A binder at this site had to cover exposed aromatic and aliphatic side chains while also satisfying the polar groups among them, including charged residues and the open backbone of several loops. Burying the first kind of surface generally pays, whereas burying the second without a partner costs. The target was a four helix bundle protein from Cytophagales, and the binder was a helical minibinder of 72 residues.

Target sequence: MATITEITDLKTWRLARELNQDVFKVILSNESIKDFALKDQINRSCGSVMDNIAEGFGRGGNKEFINFLGFSLGSLSEVESQLFRAIDRDYISNKDYELISDKVKNLRPMIISFSNYLRNSGFKGPKWKVEEPEGIYTKPKNQNPELKNQNLKPGTVNPHPKTLN

Starting design: MEEMLKELKKLLEELLPPEEAEEMYEEVKKEMKEQYDKLQKNPGVSPEVAEEAFQVAFFYFMRRLREYFRKQ

Backbone model:
């Protein structure tokens, strides 16, 4: 069946998973890289890309999913910045940088397009327009995201909504 | 689309009397075709991502449908 019922059915989530695998293989498992602060940061950011897609899907509504896809995009930008730090410090080769950067480049437009399609699609059902679920849509306000908070476990994420209007 | 329409029909027949099920099926089917046509005309970066988003929206709608009738 070509229907989506689980996060593993999402190509966007699967590509985020592959990004995490590459970062682990190239950076996190490389014991010659002693910059543990950077390793911790990129591990959290990569995990957040993947986990925000999963959490958004699990929330059960287009508007909530769109919000969490936005958080994934932010985390993806963090990964991109951290890859520049890794290559500038000679932790990774140009070849390995391009491998991971190519996945970032592929994933970003995929997340953006997915978010746009969700925003522009939805089945309201003619008889239920006035009974749409409450709390599906929240207006994110510009709140200062949590400042640096050390979380060494992949996939542990507590994002706050950002300003979007 | 055909498989999603089969799932929709099956669910509505489980939840509603036959005449109401048929009426709602045709209304939702029409909405689904309209939404699908919109996505096909503006696929953005990838038709595959557009199809994926449509399927997610359908999945959420089916869940809302089940929840609505469970509360009734």
């Amino acid at each position: 069946m070509a229907t989506i019922t689980e996060i593993t059915d999402l190509k966007t989530w699967r590509l985020a998973r592959e990004l995490n695998q590459d970062v682990f293989k190239v950076i996190l498992s490389n014991e010659s890289i002693k910059d543990f602060a950077l390793k911790d940061q990129i591990n959290r950011s990569c995990g957040s890309v993947m986990d925000n897609i999963a959490e958004g899907f699990g929330r059960g509504g287009n508007k909530e999913f769109i919000n969490f896809l936005g958080f994934s995009l932010g985390s993806l930008s963090e990964v991109e910045s951290q890859l520049f730090r890794a290559i500038d410090r000679d932790y990774i080769s140009n070849k390995d940088y391009e491998l991971i950067s190519d996945k970032v480049k592929n994933l970003r437009p995929m997340i953006i397009s997915f978010s746009n399609y969700l925003r522009n699609s939805g089945f309201k059902g003619p008889k239920w327009k006035v009974e749409e679920p409450e709390g599906i849509y929240t207006k994110p306000k510009n709140q200062n995201p949590e400042l640096k908070n050390q979380n060494l476990k992949p996939g542990t994420v507590n994002p706050h909504p950002k300003t979007l209007n | 689309m055909e498989e999603m329409l089969k799932e929709l029909k099956k669910l509505l027949e489980e939840l509603l009397p036959p005449e109401e099920a048929e009426e709602m099926y045709e209304e939702v089917k029409k909405e689904m075709k309209e939404q699908y046509d919109k996505l096909q005309k503006n696929p953005g970066v990838s038709p595959e991502v557009a199809e994926e988003a449509f399927q997610v929206a359908f999945f959420y709608f089916m869940r809302r449908l089940r929840e609505y009738f469970r509360k009734q």

Every effect described here was computed from predicted structures of the complex, and nothing was measured. Each trial was made on the running best and compared with it. Mutated residues always belong to the binder.

The first trial, Gln35→His in helix 2, left predicted binding about the same and was not kept. Glutamine lay against the target's loop residue Phe123, and histidine held that contact while also reaching Ser121. Elsewhere the binder gained a hydrogen bond and lost a nonpolar contact, so the differences may have cancelled.

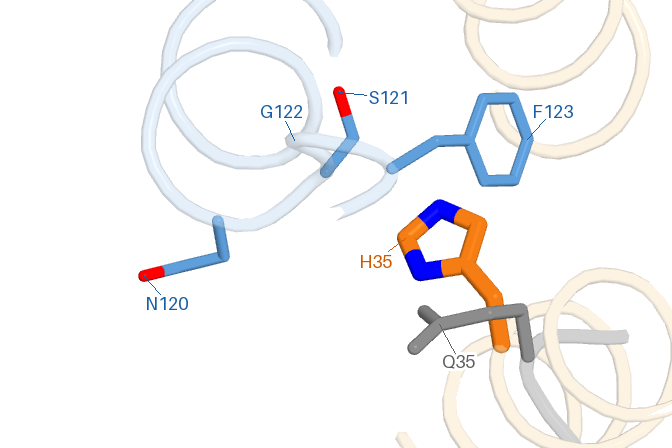
Gln35→His beside target Ser121 and Phe123, with the old side chain in gray, the new one in orange and target residues in blue. Here and below, any dashes link polar atoms that lie close in one sampled model; some don't hold up in repeat predictions, and the text doesn't count them.

Ala57→Ser in helix 3 was predicted to bind better and became the running best. Alanine had only touched the target's Phe123. Serine stayed against that ring and added hydrogen bonds to the target's Asn62 and Ser121. The likely benefit was that a hydroxyl, which takes little room, could pair with polar groups beside the ring that a methyl group could not satisfy.

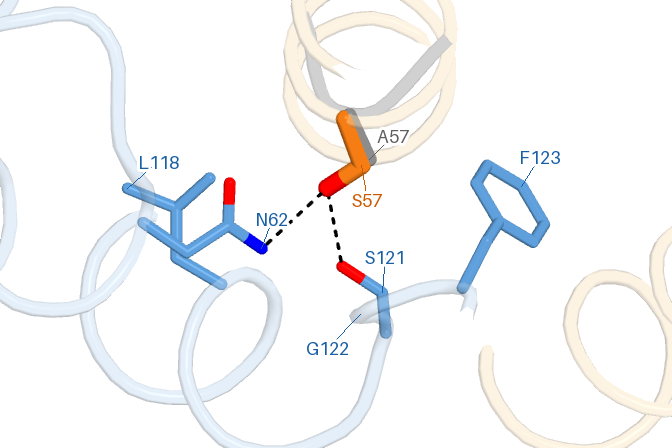
Ala57→Ser with target Asn62, Ser121 and Phe123.

Glu52→Phe and Phe58→Leu, made together in helix 3, produced a large predicted loss and were discarded. Glu52 had rested on the target's Ile4, Leu10 and Lys11 and hydrogen bonded to the Lys11 backbone, while Phe58 had only grazed Phe123. The mutant could not be placed reliably on the target, so its contacts are unknown. Replacing a hydrogen-bonding carboxylate with a bulky ring is a plausible cause, but the two mutations were never separated.

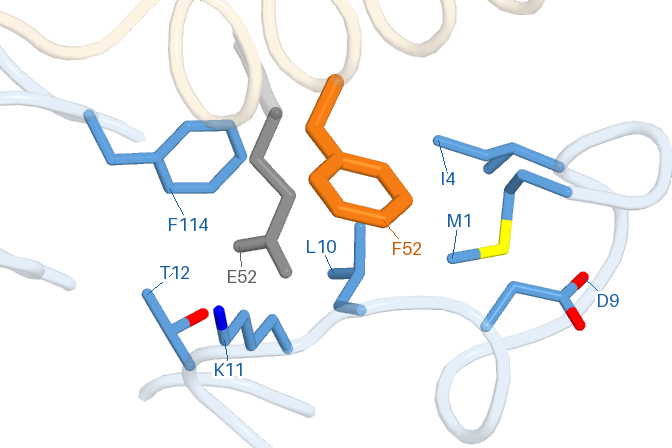
Glu52→Phe near target Ile4, Leu10 and Lys11.

With Glu27→Asp in helix 2, predicted affinity was essentially unchanged, and Glu27 stayed. Glutamate had contacted the target's Pro126, whereas the shorter aspartate formed a salt bridge with Lys129. An ion pair at the edge of an interface competes with water, which may be why it brought no advantage.

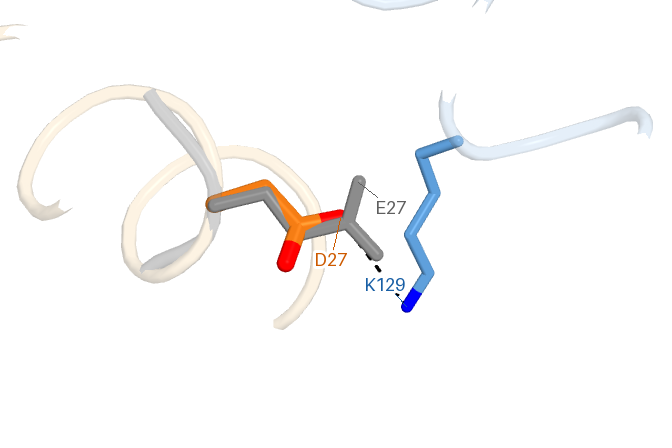
Glu27→Asp and target Lys129, with the old binder laid onto the new pose.

The pair Glu31→Arg in helix 2 and Ser46→Glu in the following loop was computed to be favorable, and both were carried forward. Glu31 had lain against the target's Phe123 and hydrogen bonded to the backbone of Lys124 and Gly125, but arginine only brushed Lys124 and Pro126. Position 46 went from a faint contact with the target's Tyr117 to a firmer one with Ser113. The backbone of binder Pro43 and Gly44 also gained hydrogen bonds to Tyr117, and Gln35 gained one to the target's Gly122 backbone. A better seated binder loop may have outweighed the bonds lost at position 31, though neither mutation can be credited alone.

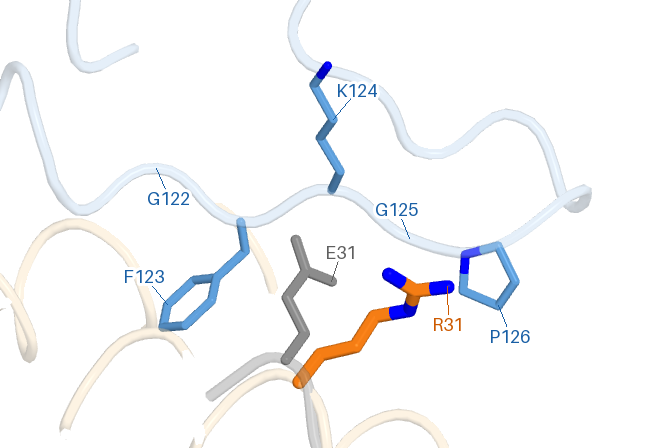
Glu31→Arg beside the target loop from Gly122 to Pro126.

Arg63→Lys in helix 3 made no appreciable difference to predicted binding and was dropped. Arginine had only skimmed the target's Gly60 in the running best, and lysine found no lasting partner. The mutation preserved the charge and gave up little.

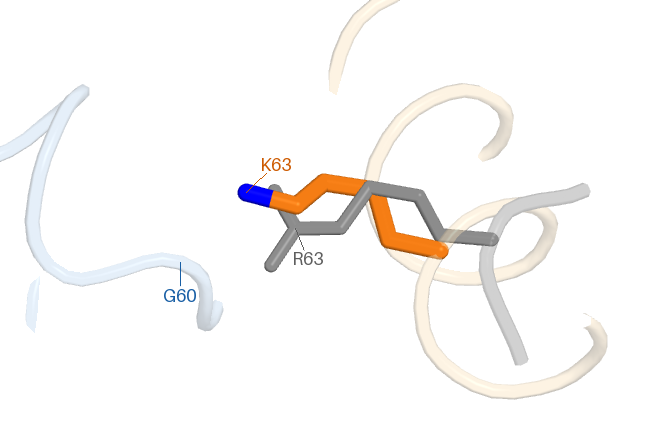
Arg63→Lys near target Gly60.

Combining Glu3→Leu in helix 1 with Glu48→Gln in helix 3 was computed to be neutral, so neither was retained. Glu3 had lightly touched the target's Met1 and Ala2, and leucine settled against Ala2. Glu48 had formed a salt bridge with the target's Lys11, which glutamine replaced with a hydrogen bond and side-chain contact. A neutral polar partner seemed adequate for that lysine, unless the two mutations offset each other.

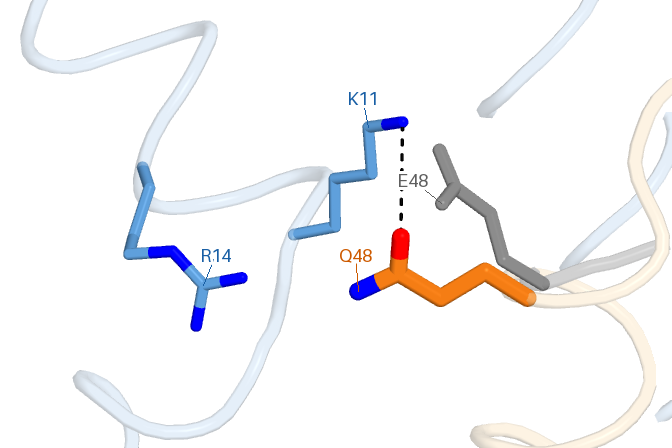
Glu48→Gln with target Lys11 and Arg14, the old binder laid onto the new pose.

Glu23→Arg in helix 2 gave neither a predicted gain nor a loss and was set aside. Neither side chain made steady contact with the target. The pose shifted, bringing binder Glu46 into a salt bridge with the target's Lys11 and binder Phe61 against Trp128, but these additions yielded no net benefit.

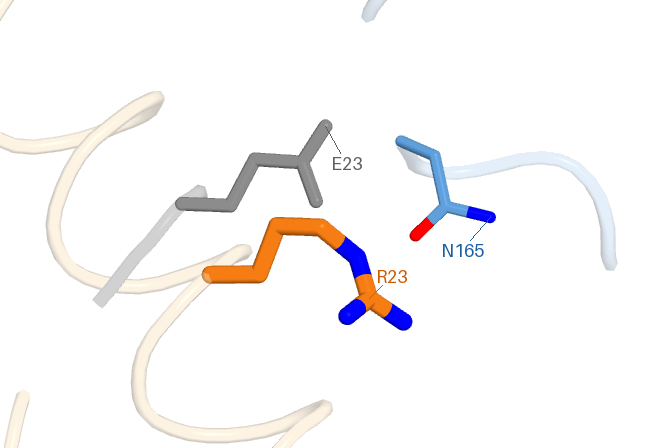
Glu23→Arg with target Asn165.

Phe54→Trp in helix 3 was expected to reduce affinity, and phenylalanine was retained. Both rings lay against the target's Phe123, so the larger indole won no new partner. Meanwhile, the backbone of neighboring binder Ala53 lost a hydrogen bond to the target's Ser121. The extra bulk may have disturbed the close fit between helix 3 and that loop.

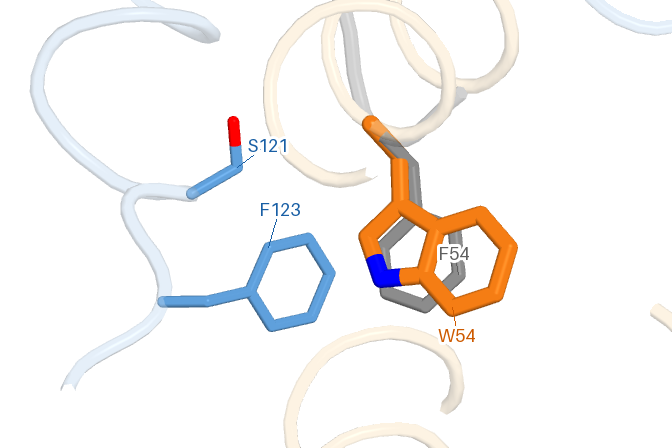
Phe54→Trp beside target Ser121 and Phe123.

Arg31→Glu together with Gln35→Ile, both in helix 2, gave a predicted gain and became the running best. Where arginine had made only glancing contacts, the restored glutamate lay against the target's Phe123 and Lys124 and hydrogen bonded to the Lys124 backbone. Isoleucine gave up glutamine's bond to the target's Gly122 backbone but covered Ser121 and Phe123. Binder Lys38 also reached the target's Asn120, although Pro43 and Ala53 lost backbone hydrogen bonds. A carboxylate suits exposed backbone NH groups and a branched hydrocarbon suits an aromatic ring, so either mutation could have contributed.

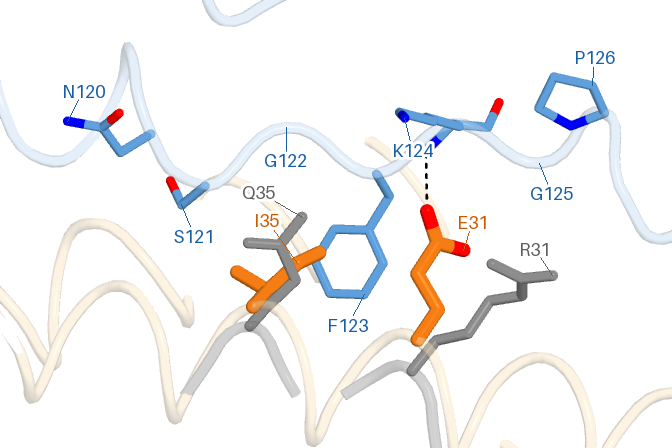
Gln35→Ile and Arg31→Glu along the target loop from Ser121 to Pro126.

Tyr60→Trp in helix 3 was computed to be unfavorable and went no further. Tyrosine had hydrogen bonded to the backbone of the target's Phe57 and fitted among Phe57, Gly60, Gly61, Asn62 and Phe65. Tryptophan kept the bond and touched Gly58, but lost Gly61, Asn62 and Phe65. Glycines let a ring approach the backbone closely, and the shape of this patch apparently matched a phenol better than an indole.

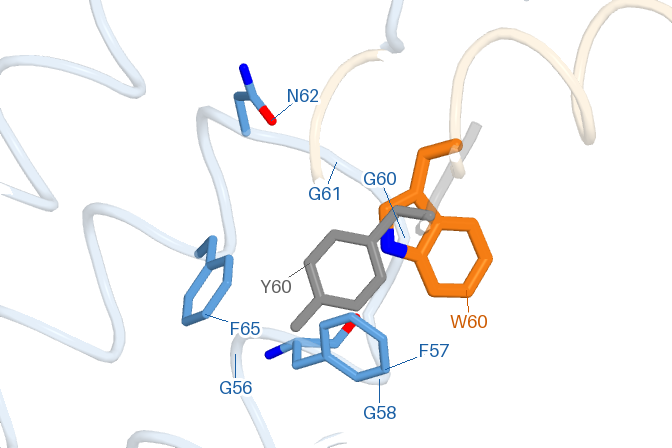
Tyr60→Trp among target Phe57, Gly58, Gly60, Gly61, Asn62 and Phe65.

Asn42→Ile, in the loop between helices 2 and 3, was expected to enhance affinity and was adopted. Asparagine had engaged the target's Tyr117 through a backbone hydrogen bond, which does not call for a polar side chain. Isoleucine laid its side chain against Tyr117 and Asn120. Covering the tyrosine ring with hydrocarbon probably accounted for the improvement.

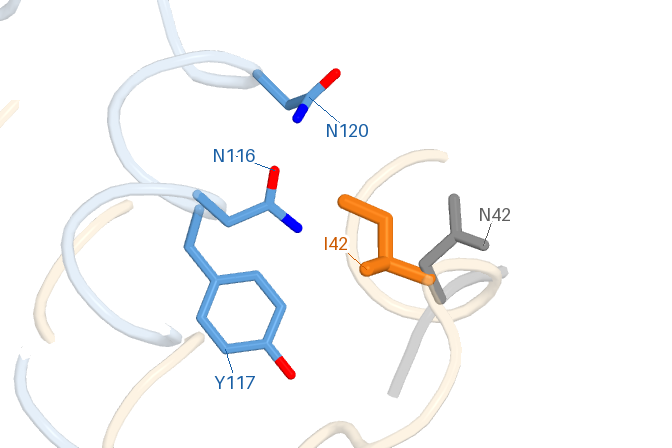
Asn42→Ile with target Tyr117 and Asn120.

After Leu65→Ile in helix 3, predicted binding stayed level, and leucine remained. Leucine had no persistent target contact in the running best, and isoleucine only grazed the target's Val130. Exchanging isomers at the margin of the interface probably buried little new surface.

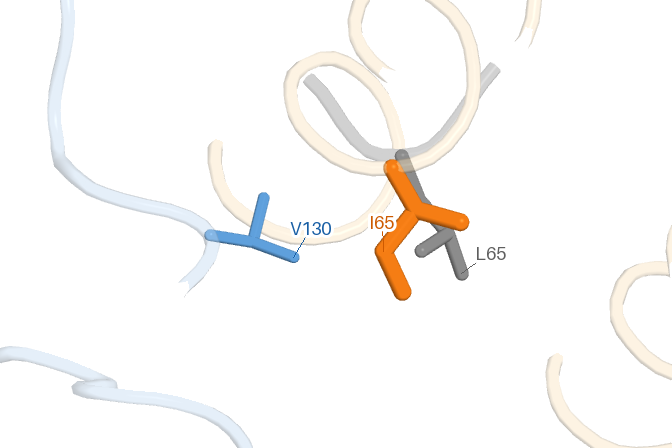
Leu65→Ile near target Val130.

Ile42→Met in the binder loop was predicted to bind about as well, so isoleucine was kept. Methionine preserved the contacts with the target's Tyr117 and Asn120 and extended to Asn116, while binder Ser57 lost its hydrogen bond to the target's Ser121 backbone. The similar showing of branched and unbranched side chains suggested that nonpolar cover mattered more here than exact shape.

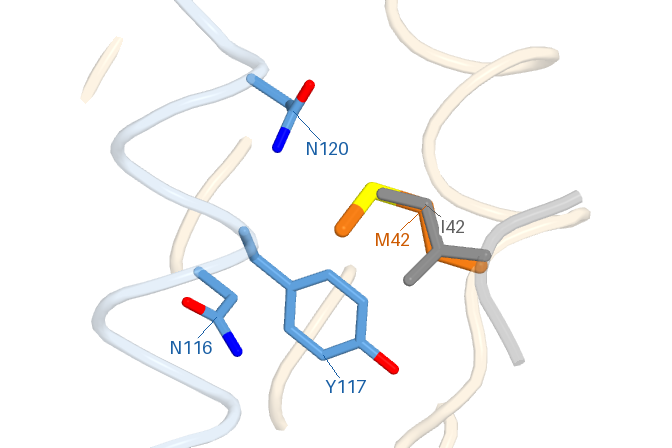
Ile42→Met with target Asn116, Tyr117 and Asn120.

Ala53→Pro in helix 3 was predicted to bind far worse and was rejected. Proline touched the same target residues as alanine, namely Phe114, Tyr117 and Leu118, and contacts elsewhere changed only modestly, with binder Val49 leaving Phe114 and Glu52 reaching it. These differences do not explain so large a loss. Proline lacks the backbone NH needed within a helix, and it may have strained the helix that carried most of the interface.

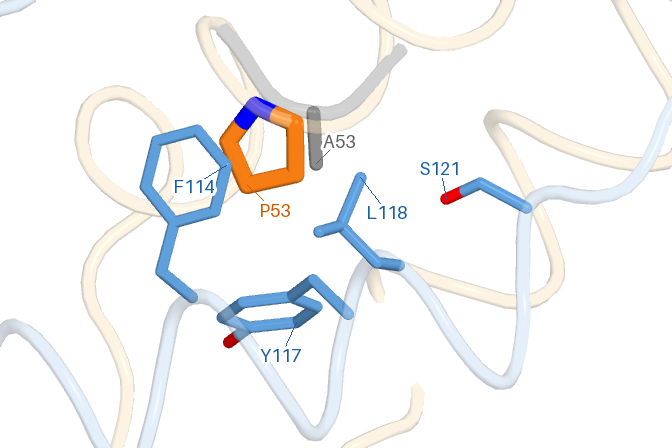
Ala53→Pro against target Phe114, Tyr117 and Leu118.

For Val49→Leu in helix 3 the result was a predicted gain, and the mutation was carried forward. Valine had contacted the target's Met110, Ser113, Phe114 and Tyr117. Leucine touched only Met110 and Tyr117, in a shifted pose. The contacts alone do not account for the gain, although leucine's longer reach and greater preference for helices may have allowed a better overall fit.

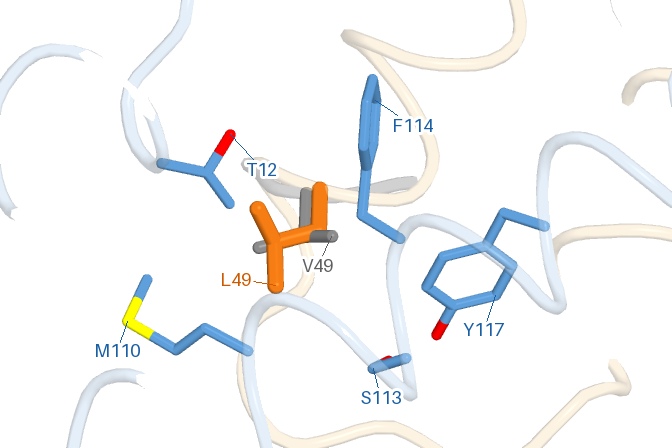
Val49→Leu with target Met110, Ser113, Phe114 and Tyr117.

That variant was the best design overall. It differed from the start by Gln35→Ile, Asn42→Ile, Ser46→Glu, Val49→Leu and Ala57→Ser, with position 31 back at glutamate. It was predicted to bind far better than the starting design, and its interface was modelled with confidence.

Final design: MEEMLKELKKLLEELLPPEEAEEMYEEVKKEMKEIYDKLQKIPGVEPELAEEAFQVSFFYFMRRLREYFRKQ

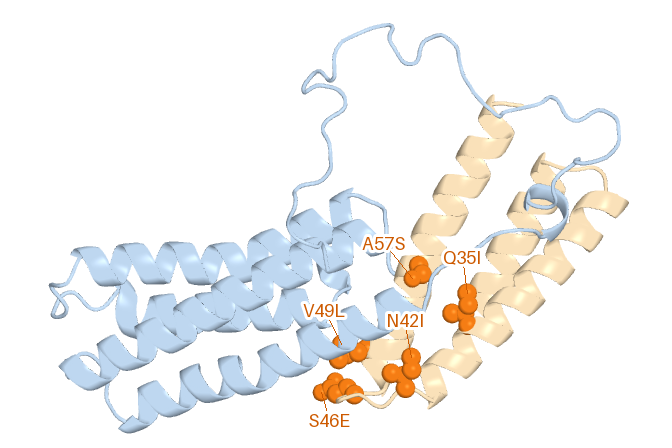
The final complex, with the target in pale blue, the binder in pale orange and side chains that differ from the start as orange spheres.

For this target, the predictions favored nonpolar cover around two aromatic residues. The target's Phe123 was enclosed by binder Met32, Ile35, Phe54, Phe58 and Phe61. Its Tyr117 was covered by binder Leu39, Ala50, Ala53, leucine at 49, and isoleucine or methionine at 42. Binder Val56 and Phe59, never varied, met the nonpolar surface around the target's Phe57, beside the glycine-rich patch where tyrosine was preferred to tryptophan at binder position 60.

Polar side chains were favored where they had nearby partners. Serine at binder position 57 bonded to the target's Asn62, and binder Glu31 and Glu52 bonded to the target backbone at Lys124–Gly125 and Lys11, although neither glutamate was tested alone. Binder Glu46 and Glu48 ended in salt bridges with the target's Lys11, but the charge at 48 appeared dispensable. The predictions argued against tryptophan at 54 or 60, proline at 53, and the combination of phenylalanine at 52 with leucine at 58. The mutations tried at peripheral positions 23, 27, 63 and 65 offered no predicted advantage.